# A nanobody against a UBP-type domain

The target is a UBP-type domain-containing protein, and the sequence shown may be just one domain of it. The binder is a nanobody of 119 residues.

Target sequence: MTQPRWRAEPVDGHQPVCTHQPGLPEPVSVAAATECEDCVREGTSWVHLRRCLACQHVGCCDSSPQRHATSHWQAATHPVVASAEPGERWAWCYADEVLLVPAS

Starting nanobody: QVQLVESGGGVVQPGRSLRLSCAASGFTSEDLFAGWYRQAPGKQRELVAYIITPGNIIRYADSVKGRFTISRDNSKNTMYLQMNSLKPEDTAVYYCARIDNGGTVDWYWGQGTQVTVSS

The predicted pose of the binder on its target:
């Protein structure tokens, strides 16, 4: 059984539980993105980009008017997104509401 | 040089209010987490209120729900804790904390500000 390369960050003093970590790509392998394709199609803007770790969809963050990454989670039920911004190494599990960071 | 600076602590009577500020400087990336912790003498540090930036999550400890409000002003890179209806049990050193996302995920802490609630 492969050890997870992500860890759930215990922000509230308790070790959080995330059941969606197996099979995630390594943090260093998550590619940056340059645009939210849905925003381009719709003529809307984004602030930061997120990459779905199940299907590689790139959507805009919740600070953006359209919140395409969250809409993708709601439609596709893919639970984990990572930052698609250059140099950022973190992910968010929508289903368990857990911040994921590189294990080492 | 990154830095978190708390302000707004003091001595107040029960039932009064205080507003704490946490000014962040030197950070070049979006924070992932910003929160307030407190530690009374002889007790473990406990979480008071926090914001998780992904998902727009705001949460409070049960002991402060309805009395404290966390907020932030991104244009000033400052987080606030509005503390209403203060009780002697709220007496503690209050710390702000941040998880940054600038390549490695690290915790940053302020120096703490004392809040004392006594008659």
């Amino acid at each position: 059984m492969t050890q997870p390369r992500w860890r759930a960050e215990p922000v509230d003093g308790h070790q959080p539980v995330c059941t969606h970590q197996p099979g995630l790509p390594e943090p260093v392998s998550v590619a940056a993105a340059t645009e939210c394709e849905d925003c381009v199609r719709e003529g809307t803007s984004w602030v930061h980009l997120r990459r779905c770790l199940a299907c590689q969809h790139v959507g805009c963050c919740d600070s953006s008017p359209q919140r395409h990454a969250t809409s993708h989670w709601q439609a596709a039920t893919h639970p984990v997104v990572a930052s698609a911004e250059p140099g950022e190494r973190w992910a968010w599990c929508y289903a368990d509401e857990v911040l994921l960071v590189p294990a080492s | 040089q990154v830095q978190l600076v708390e302000s707004g602590g003091g001595v107040v009577q029960p039932g009064r209010s205080l507003r704490l500020s946490c000014a962040a400087s030197g950070f070049t990336s979006e924070d992932l987490f910003a929160g307030w912790y407190r530690q009374a003498p002889g007790k473990q540090r406990e979480l008071v209120a926090y914001i998780i930036t992904p998902g727009n999550i705001i949460r409070y400890a049960d002991s402060v729900k309805g009395r404290f409000t966390i907020s932030r002003d991104n244009s000033k890179n400052t987080m606030y804790l509005q503390m209403n209806s203060l009780k002697p049990e709220d007496t503690a050193v209050y710390y702000c904390a941040r998880i940054d996302n600038g390549g490695t995920v690290d915790w940053y802490w302020g120096q703490g500000t004392q809040v004392t609630v006594s008659s």

The site spans strands and loops of the target. Val11, Trp90, Trp92, Leu99 and Val101 offer nonpolar surface, accompanied by charged residues such as Glu9, Arg50, Asp62, Glu88 and Glu97. The nanobody meets it with framework residues and all three binding loops, CDR1 to CDR3. Numbering runs sequentially along each chain and follows no antibody scheme.

All structures and effects here come from comparing computed models, not from measurement.

## 1. Asn101→Trp

In the starting design, Asn101 of CDR3 rests against the target's Glu88 and Trp90. The Asn101→Trp variant has a higher predicted affinity than the start, and the edit is carried forward.

Tryptophan keeps those neighbours, reaches the target's Arg89 and Pro102, and forms a hydrogen bond to the backbone of its Gly87. Elsewhere, binder Ile57 gains contact with target Glu97. The indole probably suits this loop because it combines a broad packing face with a hydrogen bond donor.

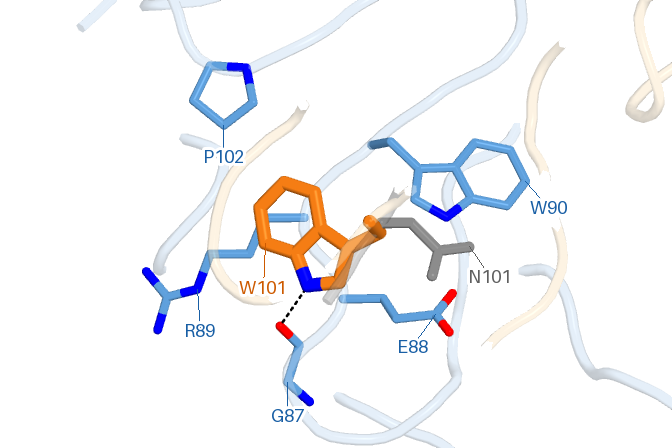
Asn101→Trp, with the old side chain in gray, the new one in orange, and target Gly87, Glu88, Arg89, Trp90 and Pro102 in blue. Throughout, dashed lines are the polar contacts of just the one model drawn; the text counts only contacts that most of the models share.

## 2. Ile57→His

Ile57 of CDR2 lies against the target's Trp92 and Glu97. With Ile57→His, the nanobody is predicted to bind more readily, and this becomes the best design so far.

Histidine touches the same residues, so the contacts alone do not explain the gain. A polar ring may be a better neighbour for the glutamate than a branched hydrocarbon.

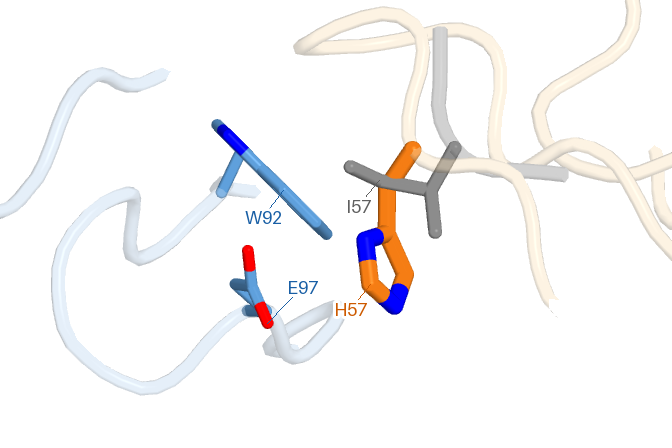
Ile57→His beside target Trp92 and Glu97.

## 3. Ile52→Phe

Ile52, also in CDR2, touches the target's Trp92. Ile52→Phe merits attention because it improves predicted binding, and it joins the edits already kept.

The phenyl ring holds on to Trp92 and extends to the target's Val11 and Leu99, while binder Leu47 replaces binder Tyr50 against Val11. The larger side chain appears to bridge nonpolar surfaces that isoleucine cannot span.

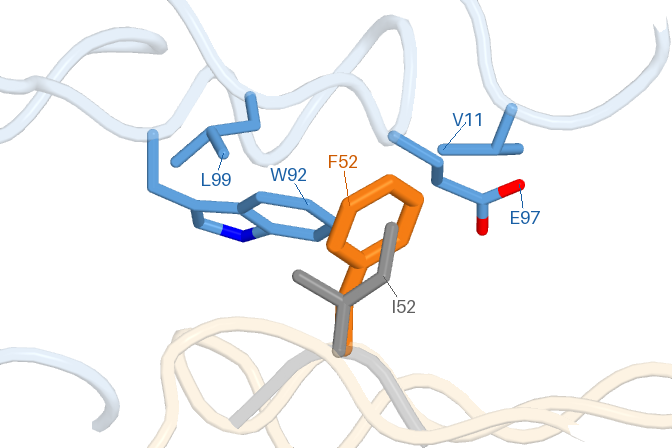
Ile52→Phe among target Val11, Trp92, Glu97 and Leu99.

## 4. Val105→Ile

Val105 of CDR3 sits on the target's Val101. Judged against the best design so far, the computed effect of Val105→Ile on binding is roughly neutral, and valine stays.

Isoleucine meets the same partner. Its extra carbon seems to find little more to cover.

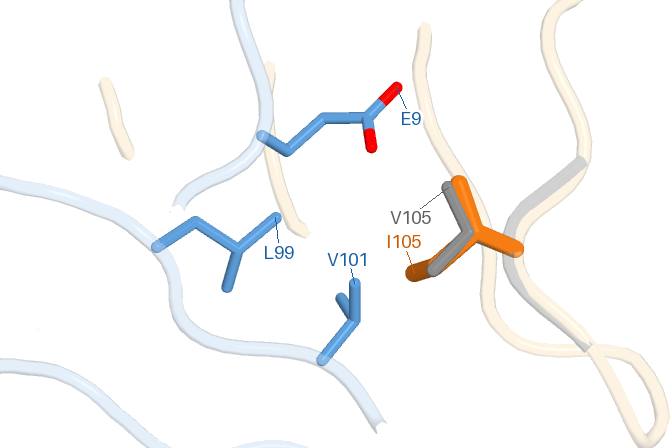
Val105→Ile near target Glu9, Leu99 and Val101.

## 5. Pro54→Tyr

Pro54 of CDR2 nestles against the target's Trp90 and Trp92. The modelled affinity of the Pro54→Tyr variant is far lower than that of the best design so far, so proline is retained.

Tyrosine touches both tryptophans and adds the target's Arg50, Cys61, Val81 and Tyr94. However, binder Trp101 loses target Pro102, and binder Leu47 loses target Val11. Proline's compact ring and constrained backbone may shape the loop in a way that extra contacts cannot replace.

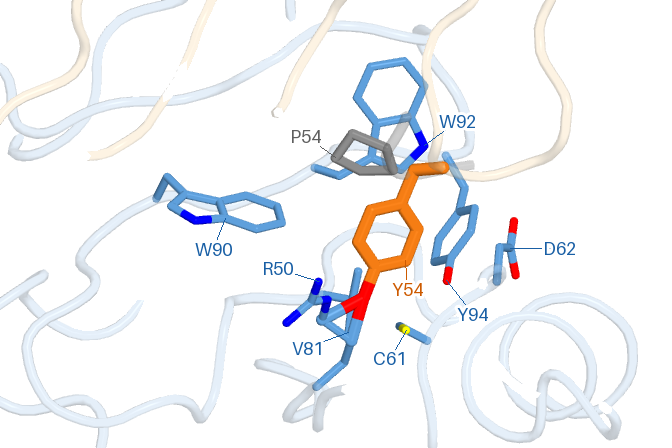
Pro54→Tyr with target Arg50, Cys61, Val81, Trp90, Trp92 and Tyr94.

## 6. Gly55→Leu

Gly55 of CDR2 only grazes the target's Asp62 and Trp92. Carrying Gly55→Leu, the nanobody is expected to bind far less readily, and the edit is dropped.

Leucine settles against the target's Asp62, Trp92 and Tyr94. Meanwhile binder Pro54 leaves Trp92, binder Phe52 trades target Val11 for Trp90, and binder Glu30 loses its hydrogen bond to target His48. Making room for a side chain here probably displaces its neighbours.

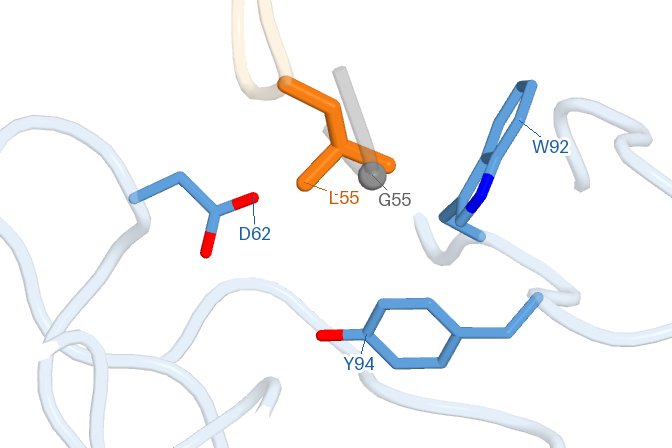
Gly55→Leu beside target Asp62, Trp92 and Tyr94.

## 7. Trp101→Lys

Trp101 of CDR3 engages the target's loop from Gly87 to Trp90, along with Pro102. Trp101→Lys is instructive because it severely impairs predicted binding, and tryptophan stays.

Of those partners, lysine keeps only Glu88, and its positive charge comes close to that of target Arg50. The hydrogen bond from binder Glu30 to target His48 also disappears. Lost packing and charge repulsion are both likely to contribute.

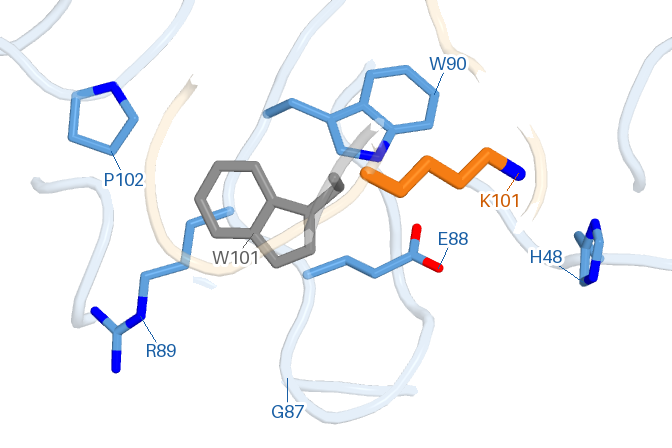
Trp101→Lys with target His48, Gly87, Glu88, Arg89, Trp90 and Pro102.

## 8. Gly55→Asp/His57→Phe

In CDR2, Gly55 lies at the fringe of the target's Asp62 and Trp92, while His57 contacts its Trp92 and Glu97. The computed effect of Gly55→Asp/His57→Phe on binding is a large reduction from the best design so far, and neither edit is kept.

Phenylalanine preserves the partners of histidine, but aspartate puts a negative charge near target Asp62. Binder Ile99 also parts from target Leu99. Repulsion is a plausible cause, although neither edit is tested alone.

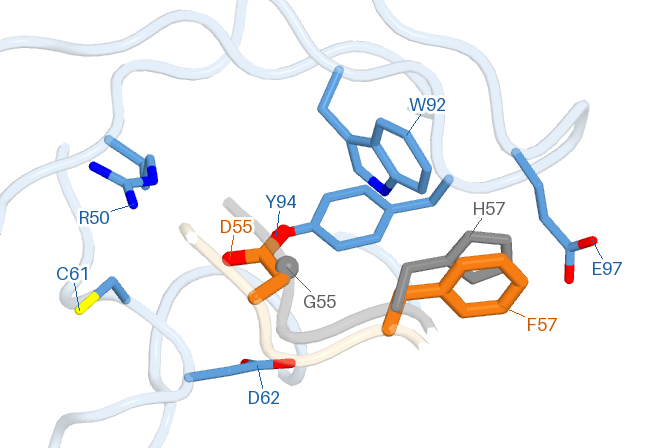
Gly55→Asp/His57→Phe near target Asp62, Trp92, Tyr94 and Glu97, with the old binder laid onto the new pose.

## 9. Phe52→Leu/Trp107→Leu

Phe52 of CDR2 spans the target's Val11, Trp92 and Leu99, and Trp107 of CDR3 touches Val11 while hydrogen bonding to target Glu9. The Phe52→Leu/Trp107→Leu variant has a lower predicted affinity than the best design so far, so both aromatic residues remain.

Leu52 falls short of target Leu99, and Leu107 finds no lasting partner. Binder Tyr37 loses its hydrogen bond to the Val11 backbone, though binder Tyr50 gains one to target Asp12. The smaller side chains probably cover this region less well, but their shares of the loss cannot be separated.

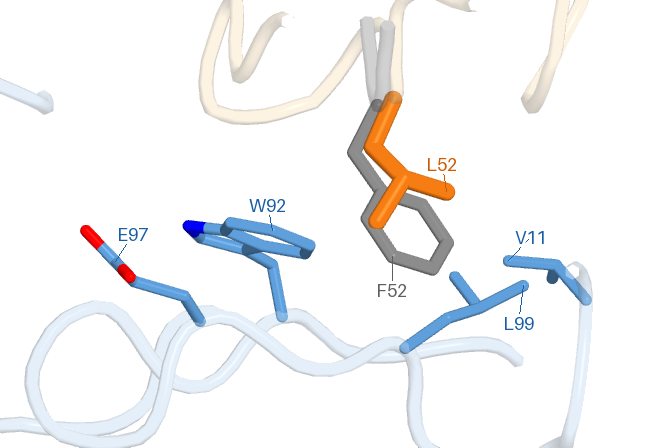
Phe52→Leu among target Val11, Trp92, Glu97 and Leu99.

## 10. Leu32→Ile

Leu32 of CDR1 fits against the target's Trp90 and Leu99. After Leu32→Ile, the nanobody is predicted to bind less readily, and leucine is retained.

Isoleucine has the same partners, but contacts shift elsewhere: binder Trp101, for example, leaves target Pro102 and leans on Gly87. Branching closer to the backbone may fit less comfortably here, even at equal size.

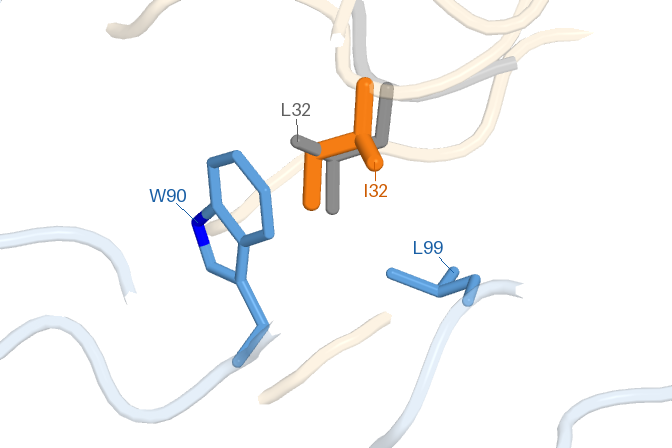
Leu32→Ile against target Trp90 and Leu99.

## 11. Leu32→Asp/Phe52→Ala

Between them, Leu32 of CDR1 and Phe52 of CDR2 cover the target's Val11, Trp90, Trp92 and Leu99. Leu32→Asp/Phe52→Ala deserves a look because it greatly impairs modelled binding, and both edits are discarded.

The nanobody cannot be placed reliably on the target, so no new contacts can be described. Putting a charge against nonpolar surface while removing a large ring plausibly undermines the core of the interface, though either edit could dominate.

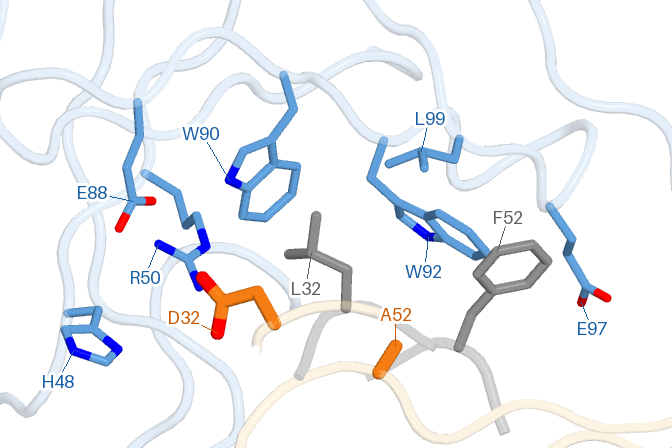
Leu32→Asp/Phe52→Ala with target residues including Trp90, Trp92 and Leu99.

## 12. Phe33→Trp

Phe33 of CDR1 rests on the target's Val11. Relative to the best design so far, Phe33→Trp brings a large reduction in predicted binding and is not kept.

Tryptophan still meets Val11, but the binder's Leu47 and Phe52 no longer do, and binder Ile99 loses target Leu99. The double ring seems to crowd out other residues that share this small target side chain.

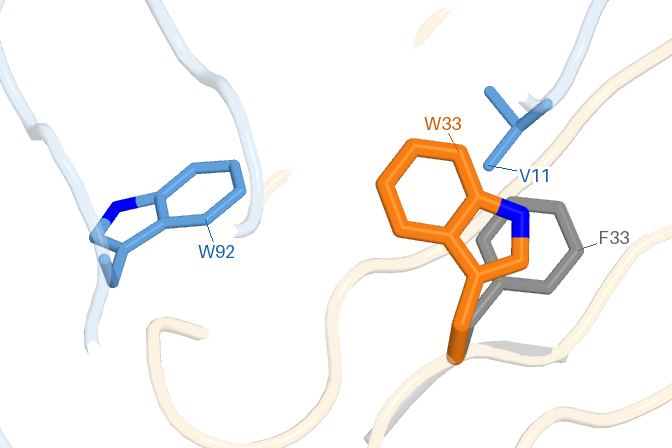
Phe33→Trp near target Val11 and Trp92.

## 13. Pro54→Phe

This design returns to Pro54 of CDR2, which lies against the target's Trp90 and Trp92. The computed affinity of the Pro54→Phe variant is far below that of the best design so far, and proline stays.

Phenylalanine touches both tryptophans and, as with tyrosine, the backbone of binder Gly55 gains a hydrogen bond to target Asp62. Since both aromatic residues fare poorly, added bulk or the loss of proline's geometry is a likelier cause than tyrosine's hydroxyl.

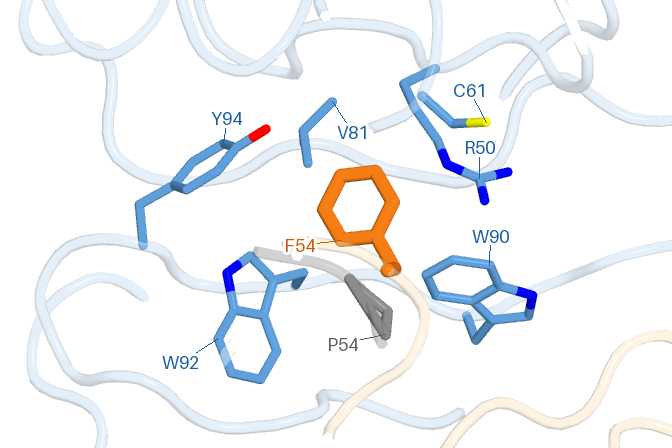
Pro54→Phe with target Arg50, Cys61, Val81, Trp90, Trp92 and Tyr94.

## 14. Leu32→Phe

Leu32 supplies the contact of CDR1 with the target's Trp90 and Leu99. With Leu32→Phe, the nanobody is expected to bind much less readily, so the edit is set aside.

The ring reaches the same residues, while binder Ile99 separates from target Leu99 and binder Leu47 from target Val11. A larger, stiffer side chain may prop the surfaces apart.

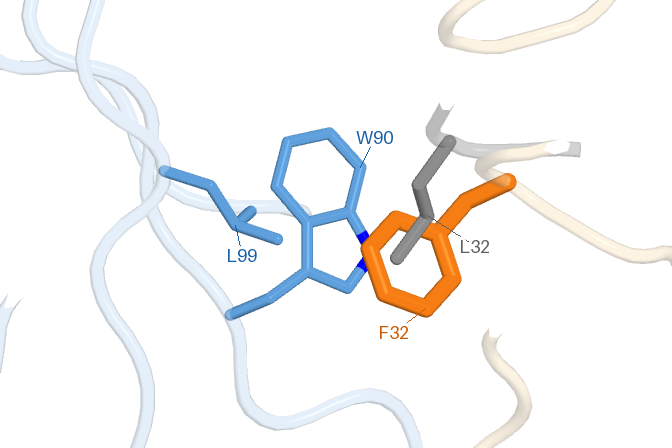
Leu32→Phe against target Trp90 and Leu99.

## 15. Leu32→Gly/Gly55→Ser

Leu32 of CDR1 contacts the target's Trp90 and Leu99, whereas Gly55 of CDR2 just brushes its Asp62 and Trp92. Leu32→Gly/Gly55→Ser is of interest because it sharply weakens predicted binding, and neither edit is carried forward.

The nanobody shifts on the target. Gly32 makes no stable contact, while Ser55 hydrogen bonds to target Trp92 and lies against it and Tyr94. Binder Asp31 gains a salt bridge to target Arg50, but binder Glu30 loses its bond to His48 and binder Phe52 leaves Val11. The new polar contacts apparently cannot offset the lost packing, though the effects of the two edits are entangled.

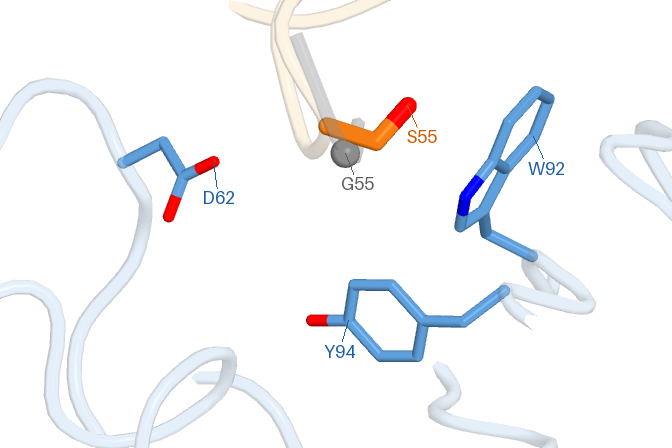
Gly55→Ser beside target Asp62, Trp92 and Tyr94.

## 16. Phe33→Tyr/His57→Ala

Phe33 of CDR1 touches the target's Val11, and His57 of CDR2 touches its Trp92 and Glu97. The predicted effect of Phe33→Tyr/His57→Ala on binding, judged against the best design so far, is an improvement, and both edits are kept.

Each new residue retains the partners of the old one. Binder Tyr50 replaces Leu47 against Val11, and binder Glu30 sits near the like charge of target Glu88. These contacts do not explain the gain, and neither edit can be credited alone.

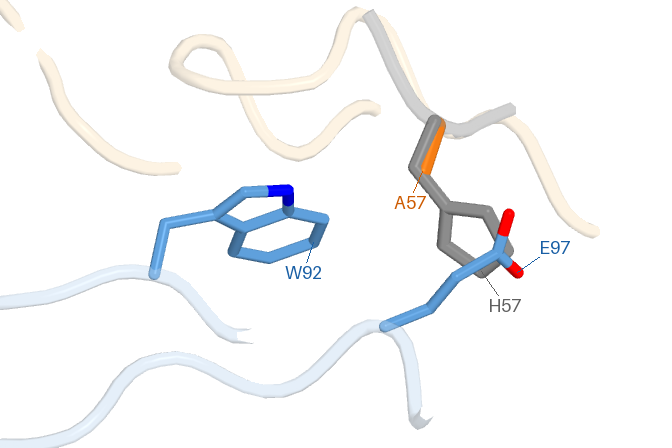
His57→Ala beside target Trp92 and Glu97.

## What this target wants from a binder

The best design overall is design 16, which carries Phe33→Tyr/Ile52→Phe/Ile57→Ala/Asn101→Trp relative to the start. It is predicted to bind far better than the starting nanobody, and its interface is modelled with confidence.

Final nanobody: QVQLVESGGGVVQPGRSLRLSCAASGFTSEDLYAGWYRQAPGKQRELVAYIFTPGNAIRYADSVKGRFTISRDNSKNTMYLQMNSLKPEDTAVYYCARIDWGGTVDWYWGQGTQVTVSS

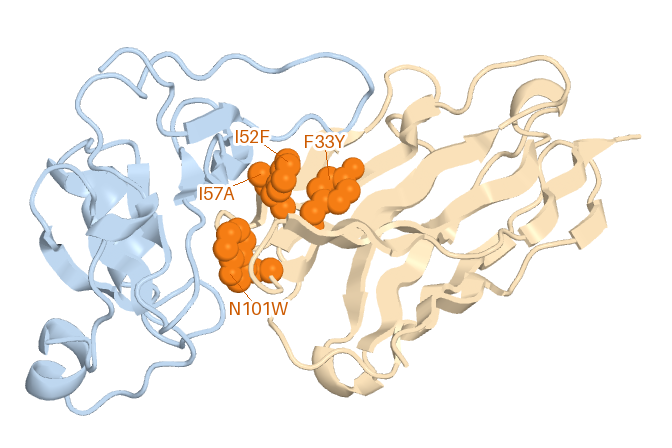
The whole final complex, with the target in pale blue, the nanobody in pale orange, and side chains that differ from the start as orange spheres.

The predictions favor large aromatic residues where they extend the packing: phenylalanine at binder position 52, across the target's Val11, Trp92 and Leu99, and tryptophan at 101, along the target's loop from Gly87 to Trp90. The final model also retains polar links from binder Glu30 to target His48 and Arg50, from binder Tyr37 to the Val11 backbone, and from binder Trp107 to target Glu9, though none is tested in isolation.

Elsewhere on the binder, the predictions favor fit over size, with leucine at 32, proline at 54 and glycine at 55. Tyrosine at 33 does well when paired with alanine at 57, and position 105 accepts valine or isoleucine.

They disfavor extra bulk at 32, 54 and 55, tryptophan at 33, and designs that strip away nonpolar contacts or set like charges beside the target's Arg50 or Asp62. In these models, a side chain that touches more of the target can still cost binding when it unsettles the residues around it.